# Designing a minibinder for an SCP2 domain protein

The target is an SCP2 sterol-binding domain-containing protein from Candidatus Methanoliparales, possibly a single domain of it. The site combines methionine-rich helices with an exposed strand edge.

Target sequence: MAEAKDLIEKLVEEGNKVDAAKAALKGFAGKVIGFELEGEDPKTMGIKVADDGSGTFVEGDIGATVFTIVADGEYWVKVMKGEEDVMKGFMSKKYSIKGNMMQATKLQSLFKIIKL

Starting binder, 78 residues: SPEQKYLYIIINKEDADNPLYELEVEGKEVTDEQLEEAEEAARKKKDELVDAGEDAEDLFLLFGEVDDDGEPTWTAVN

Computed backbone of the complex, before any changes:
């Protein structure tokens, strides 16, 4: 089973090739989407979003984020593969969110566009 | 030991940056009973907001544990 870090890197790579994925991320232009994932090394990583909605994978000291997903890495793999809905998982207490939690729901659109 | 700080907030998903309600619980030894009382108060407030016309499907009651830098980590309250 792929590690969550590998899937986030793949999400960024594939998303940069797809106009709909970049459109889904444009609302985060100039900002970082963060992840703190138990079981990963380093735990802290993110997606830095450019003005056109393209992303760059970053890890370690990622700076300030719009929101940060705080989850077990194995759980987040399921979310990224579409096996769990972002909002439903949060409401079921499967993970927590630092920062603007409502913006995190927009990740579901990206996961539907880029099938991992 | 350092001060503990917890939040109960109610947000409308359409305007999440402006909570409709915020209740803070803080102290050096915050007890489960203190948090249960705060949660009950927040649930009553949510019911009042719905009775006053808020759409229940838009309202989220959230629990936040506030770190030393003042940033909360949110979980849902059912």
């Amino acid at each position: 089973m792929a590690e969550a870090k590998d899937l986030i890197e793949k999400l960024v790579e594939e998303g940069n090739k797809v106009d709909a994925a970049k459109a889904a991320l444009k609302g985060f232009a100039g900002k970082v989407i963060g992840f703190e994932l138990e079981g990963e090394d380093p735990k802290t990583m993110g997606i830095k979003v450019a003005d056109d909605g393209s992303g760059t994978f970053v890890e370690g000291d990622i700076g300030a984020t719009v929101f940060t997903i705080v989850a077990d890495g194995e759980y987040w793999v399921k979310v990224m593969k579409g096996e769990e809905d972002v909002m439903k998982g949060f409401m079921s207490k499967k993970y927590s969110i630092k920062g603007n939690m409502m913006q995190a729901t927009k990740l579901q659109s990206l996961f539907k566009i880029i099938k991992l | 030991s350092p001060e503990q700080k917890y939040l109960y907030i109610i947000i409308n998903k359409e305007d999440a940056d402006n909570p409709l309600y915020e209740l803070e619980v803080e102290g050096k030894e915050v007890t489960d009973e203190q948090l249960e009382e705060a949660e009950e108060a927040a649930r009553k407030k949510k019911d009042e907001l719905v009775d006053a016309g808020e759409d229940a499907e838009d309202l989220f009651l959230l629990f936040g544990e506030v770190d030393d830098d003042g940033e909360p980590t949110w979980t849902a309250v059912n």

All structures and binding outcomes here are computational estimates, and none has been measured.

At the start, binder W74 forms backbone hydrogen bonding with target I97, while other binder side chains rest against target M87, F90, M91, M101 and M102. Every swap is in the binder, and each trial is made on and compared with the current lead, the best design so far.

## Trial 1

Q: What does D17S/A76N/N78P do? Binder A76, on strand 4, rests against target F90 and M91. In the binder's loops, D17 grazes target N100, and N78 grazes target M91 and K93.

A: The set is computed to be unfavorable and is dropped. No reliable bound structure emerges. Polar asparagine may suit the greasy F90/M91 surface poorly, though no swap is isolated.

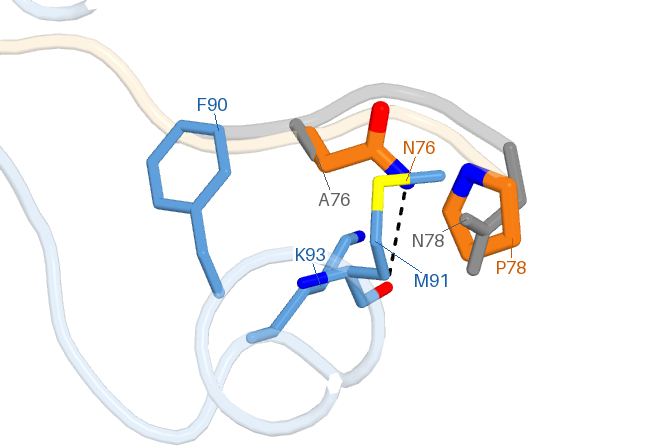
A76N/N78P near target F90, M91 and K93, with old side chains gray, new ones orange and target residues blue. Each close-up shows one of several predicted models, with close polar atoms joined by dashes; the description keeps to bonds found in a majority of the models.

## Trial 2

Q: Binder L62, on strand 3, contacts target F90 and M101; E71, on strand 4, meets target K98; and N78 skims target M91 and K93. How does L62M/E71N/N78V fare?

A: It is computed to be unfavorable, so the starting design stays. The binder's placement is uncertain. Losing glutamate's charge is a doubtful explanation, since E71 shows no salt bridge to begin with.

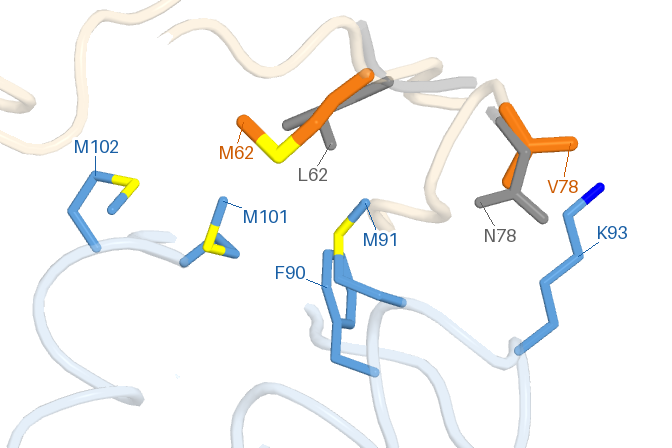
L62M/N78V beside target F90, M91, K93 and M101.

## Trial 3

Q: What follows from I11W/D17L/L62Y? Binder I11, on strand 1, lies against target M102, D17 brushes target N100, and L62 meets target F90 and M101.

A: This combination is computed to be strongly unfavorable and is discarded. There is no dependable model of the complex, but two large aromatic side chains may crowd the target's helices.

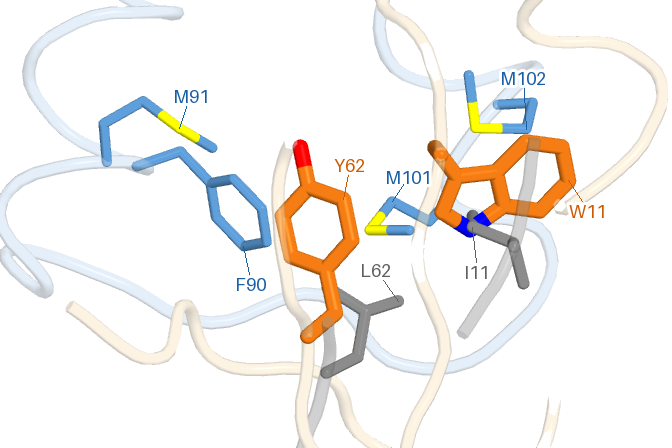
I11W/L62Y with target F90, M101 and M102.

## Trial 4

Q: Binder D67, on strand 3, just reaches target K98, A76 sits on target F90 and M91, and N78 grazes target M91 and K93. What about D67E/A76M/N78Y?

A: Computed to be unfavorable, these swaps are left behind. The bound arrangement is unresolved. Methionine keeps position 76 nonpolar, so any trouble there might come from size.

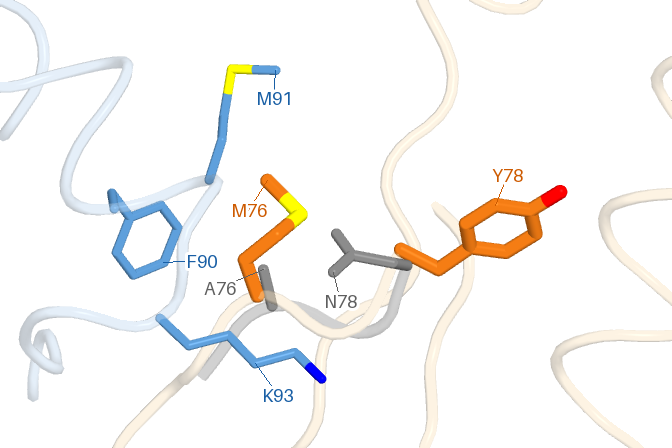
A76M/N78Y near target F90, M91 and K93.

## Trial 5

Q: How does K13L/E40K/L62A compare? Binder loop residue K13 contacts target M102, helix residue E40 has no lasting contact, and L62 meets target F90 and M101.

A: The trio is computed to be favorable and gives a new current lead. L13 rests on target M87, and A62 retains target M101. Binder F60 gains target F90 and M101, while N78 hydrogen-bonds to the backbone of target M91. Leucine plausibly suits the methionine surface, and alanine may make room for F60, but their contributions cannot be separated.

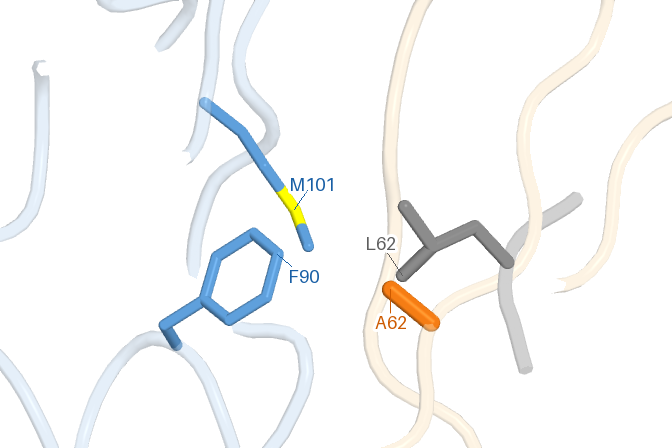
L62A beside target F90 and M101.

## Trial 6

Q: Binder I11 contacts target M102, loop residue A16 skims target M102 and T105, and P72, on strand 4, rests on target G99 with a backbone hydrogen bond. What does I11L/A16L/P72Y change?

A: The effect is computed to be about neutral, and the current lead stays. L11 keeps M102, L16 sits more firmly on M102 and T105, and binder W74 gains target F90. Y72 keeps the hydrogen bond but loses the packing, so gains and losses may cancel.

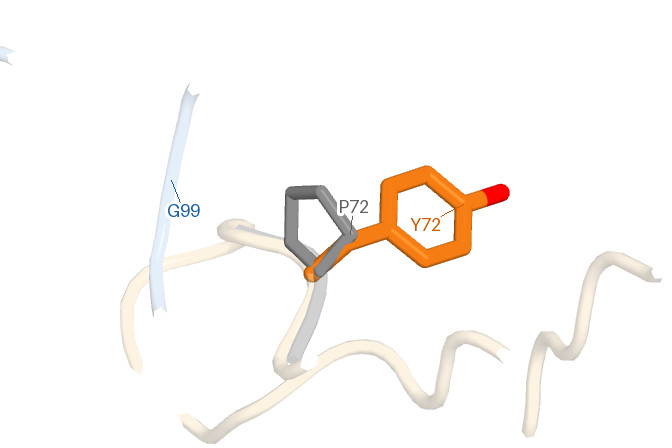
P72Y next to target G99.

## Trial 7

Q: What happens with E71Y/A76E? Binder E71 lies against target K98 and G99, and A76 against target F90 and M91.

A: The pair is computed to be strongly unfavorable and is rejected. No trustworthy placement results. Burying a charge against F90 and M91 is a likely cost, although tyrosine may contribute.

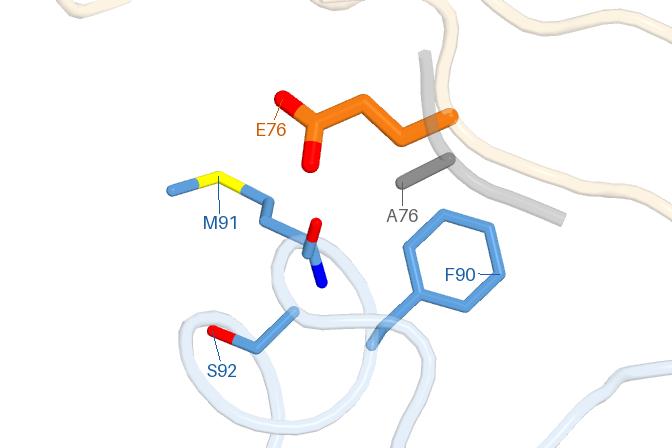
A76E with target F90, M91 and S92.

## Trial 8

Q: Binder E71 contacts target K98 and G99. What does E71I do alone?

A: This swap is computed to be favorable and joins the current lead. I71 lies against K98. Isoleucine may suit the hydrocarbon stem of that lysine, and its preference for strands may steady the binder's edge.

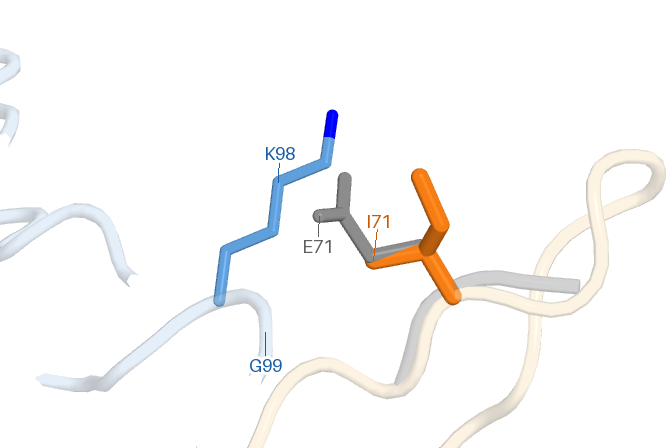
E71I beside target K98 and G99.

## Trial 9

Q: How does E39D/F60L fare? Binder E39, in the helix, makes no steady contact, while F60, on strand 3, spans target M87, F90, M91 and M101.

A: Both swaps are kept, as the pair is computed to be favorable. L60 retains F90 and M101, and binder P72 gains packing against target G99. The smaller leucine may let the strands settle together, though an effect of E39D cannot be excluded.

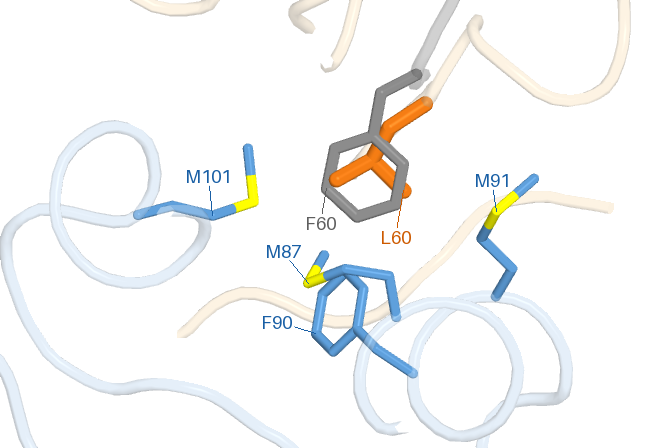
F60L among target M87, F90, M91 and M101.

## Trial 10

Q: Binder L13 rests on target M87 and T105, loop residue E57 grazes target M91, and D67 grazes target K98. What comes of L13E/E57Y/D67Y?

A: The result is computed to be strongly unfavorable, and the current lead stands. E13 only brushes target M87, T105 and Q108, and neither tyrosine holds a contact. Binder I9 shifts from target M101 to M102, and P72 loses packing on target G99. Trading a nonpolar contact for a charge at position 13 probably contributes.

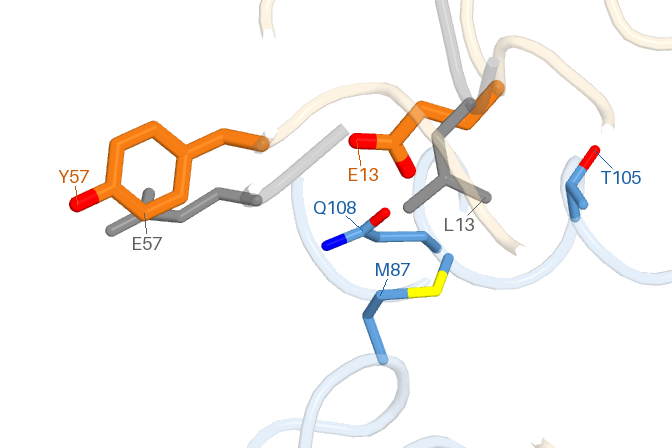
L13E/E57Y with target M87, T105 and Q108.

## Trial 11

Q: What does A56T/D67I/A76M do? Binder loop residue A56 skims target M91, D67 skims target K98, and A76 sits on target F90 and M91.

A: It is computed to be strongly unfavorable and is set aside. The complex cannot be modelled reliably. A76M recurs from trial 4 with different companions, hinting at limited room.

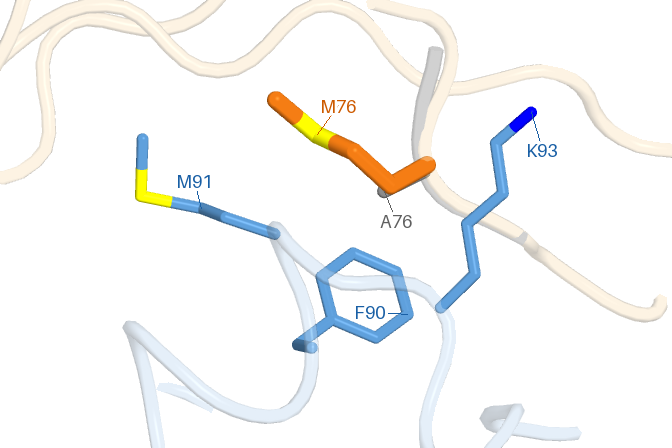
A76M near target F90, M91 and K93.

## Trial 12

Q: Binder N18, in a loop, has no lasting target contact. What is the effect of N18K?

A: Computed to be essentially neutral, the swap is not adopted here. K18 brushes target M102, while binder A16 loses its packing on target T105. The position seems peripheral.

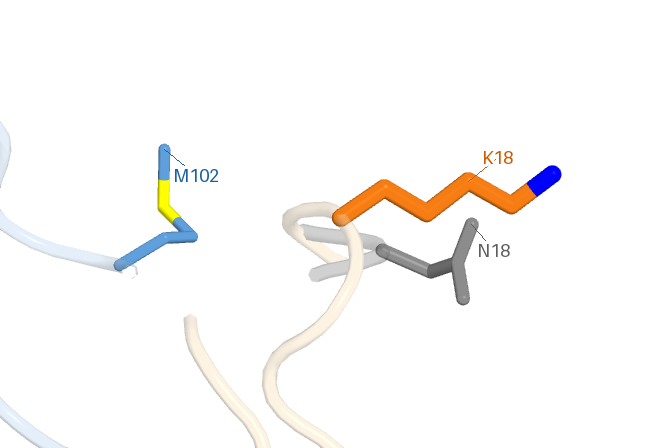
N18K near target M102.

## Trial 13

Q: How does L60T/A76K/N78Y compare? Binder L60 meets target F90 and M101, A76 meets target F90 and M91, and N78 just reaches target K93.

A: The current lead stays, because the set is computed to be strongly unfavorable. No convincing bound structure appears. Polar threonine and long, charged lysine may both mismatch the oily surface around F90.

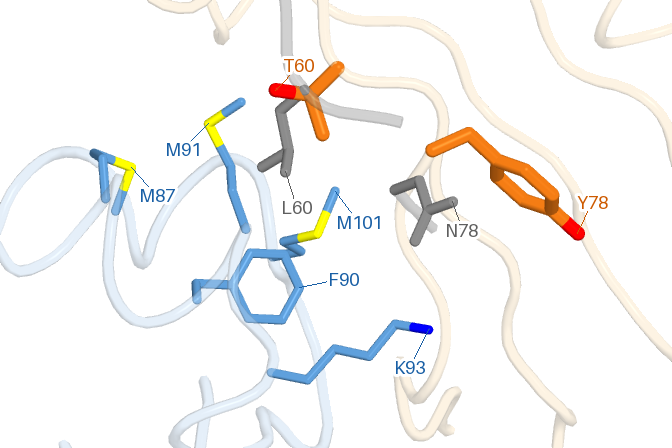
L60T/N78Y with target F90, M91, K93 and M101.

## Trial 14

Q: Binder L13 contacts target M87 and T105, and L60 contacts target F90 and M101. What follows from L13S/L60R?

A: These swaps are computed to be strongly unfavorable and are dropped. S13 holds no contact, and R60 moves onto target M87 and M91. Despite gains at binder A16 and N78, D17 loses a salt bridge to target K106, and P72 loses packing on target G99. Giving up both leucines probably disrupts the nonpolar fit.

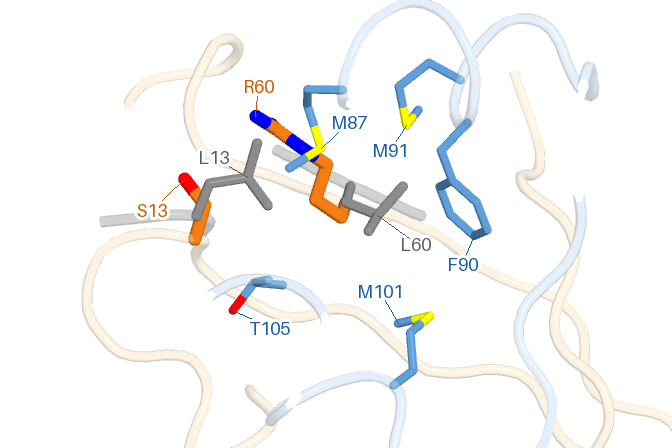
L13S/L60R among target M87, F90, M91, M101 and T105.

## Trial 15

Q: What does I11L/N18K/T75I change? Binder I11 now only skims target M101, M102 and T105, N18 has no steady contact, and T75, on strand 4, grazes target F90 and S96.

A: Together they are computed to be favorable and enter the current lead. L11 settles on M102, K18 holds no contact, and I75 still only grazes its neighbors; binder A62 loses packing on target F90. Leucine's fit and isoleucine's strand preference may help. Since I11L and N18K each appear in neutral trials, T75I or the combination may matter.

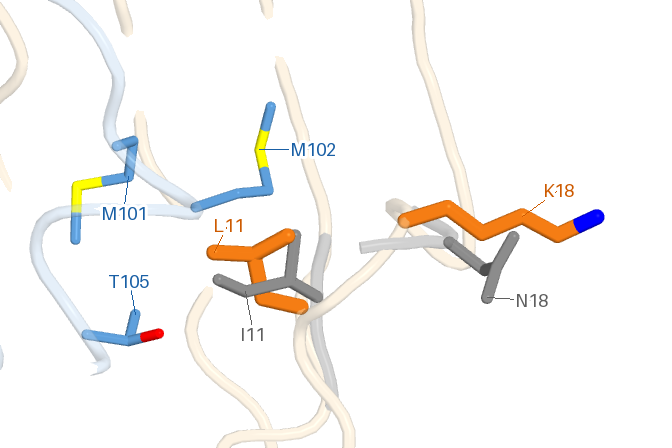
I11L/N18K beside target M101, M102 and T105.

## Trial 16

Q: Binder loop residue P19 lightly touches target M102. How does P19I fare?

A: It is computed to be roughly neutral and is not kept. I19 rests on M102, and binder L60 gains target M101. The contacts do not explain why this extra packing brings no benefit.

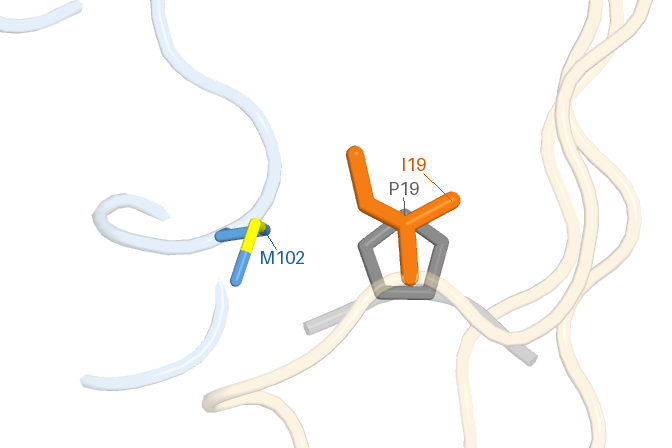
P19I next to target M102.

## Trial 17

Q: What happens with A76F? Binder A76 sits on target F90 and M91, and its backbone hydrogen-bonds to target K93.

A: This single swap is computed to be strongly unfavorable and is rejected. F76 still meets F90 and M91, and binder L60 gains target M101, but the hydrogen bond disappears. The ring probably holds the backbone away, consistent with the setbacks in every trial that enlarges position 76.

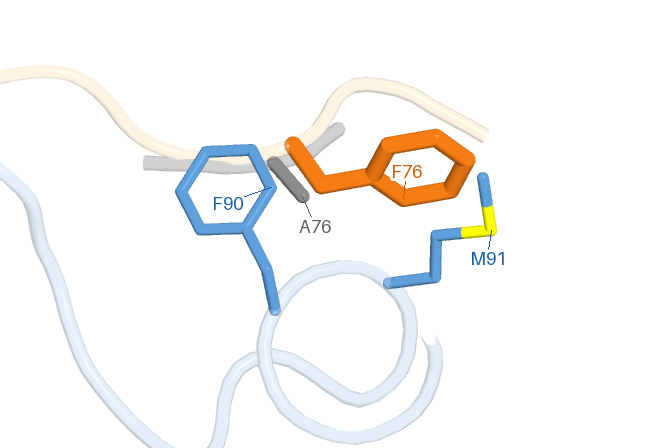
A76F against target F90 and M91.

## The resulting design

The best design comes from trial 15 and carries I11L/K13L/N18K/E39D/E40K/F60L/L62A/E71I/T75I. Relative to the start, it is computed to be strongly favorable, with a confidently predicted interface.

Final sequence: SPEQKYLYIILNLEDADKPLYELEVEGKEVTDEQLEEADKAARKKKDELVDAGEDAEDLLLAFGEVDDDGIPTWIAVN

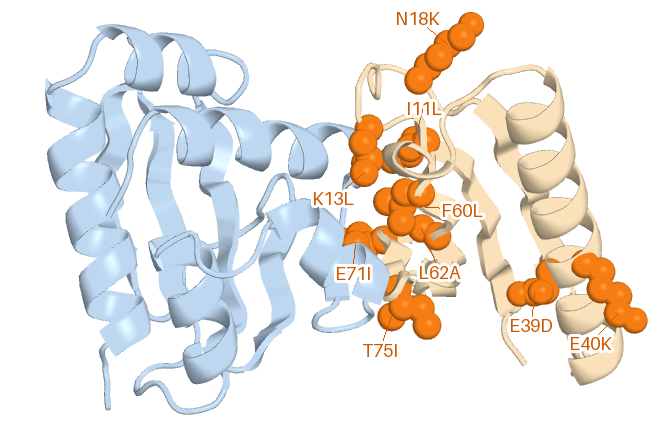
The final complex, with the target pale blue, the binder pale orange and side chains that differ from the start as orange spheres.

## What this target wants

The predictions favor close backbone contact along strand 4, where binder P72, W74 and A76 hydrogen-bond to target G99, I97 and K93, respectively. Single swaps give the clearest guidance: keep a small alanine at 76, and prefer isoleucine to glutamate at 71, beside target K98.

Against the helices, the predictions favor moderate nonpolar side chains: binder I9 on target M101, L11 on M102, L13 on M87 and L60 on F90, with alanine at 62. They disfavor polar or charged residues at 13, 60 and 76, and bulky rings at 11, 62 and 76, although most of that evidence comes from combined swaps. Extra packing from binder loop positions 16 and 19 shows no clear predicted gain.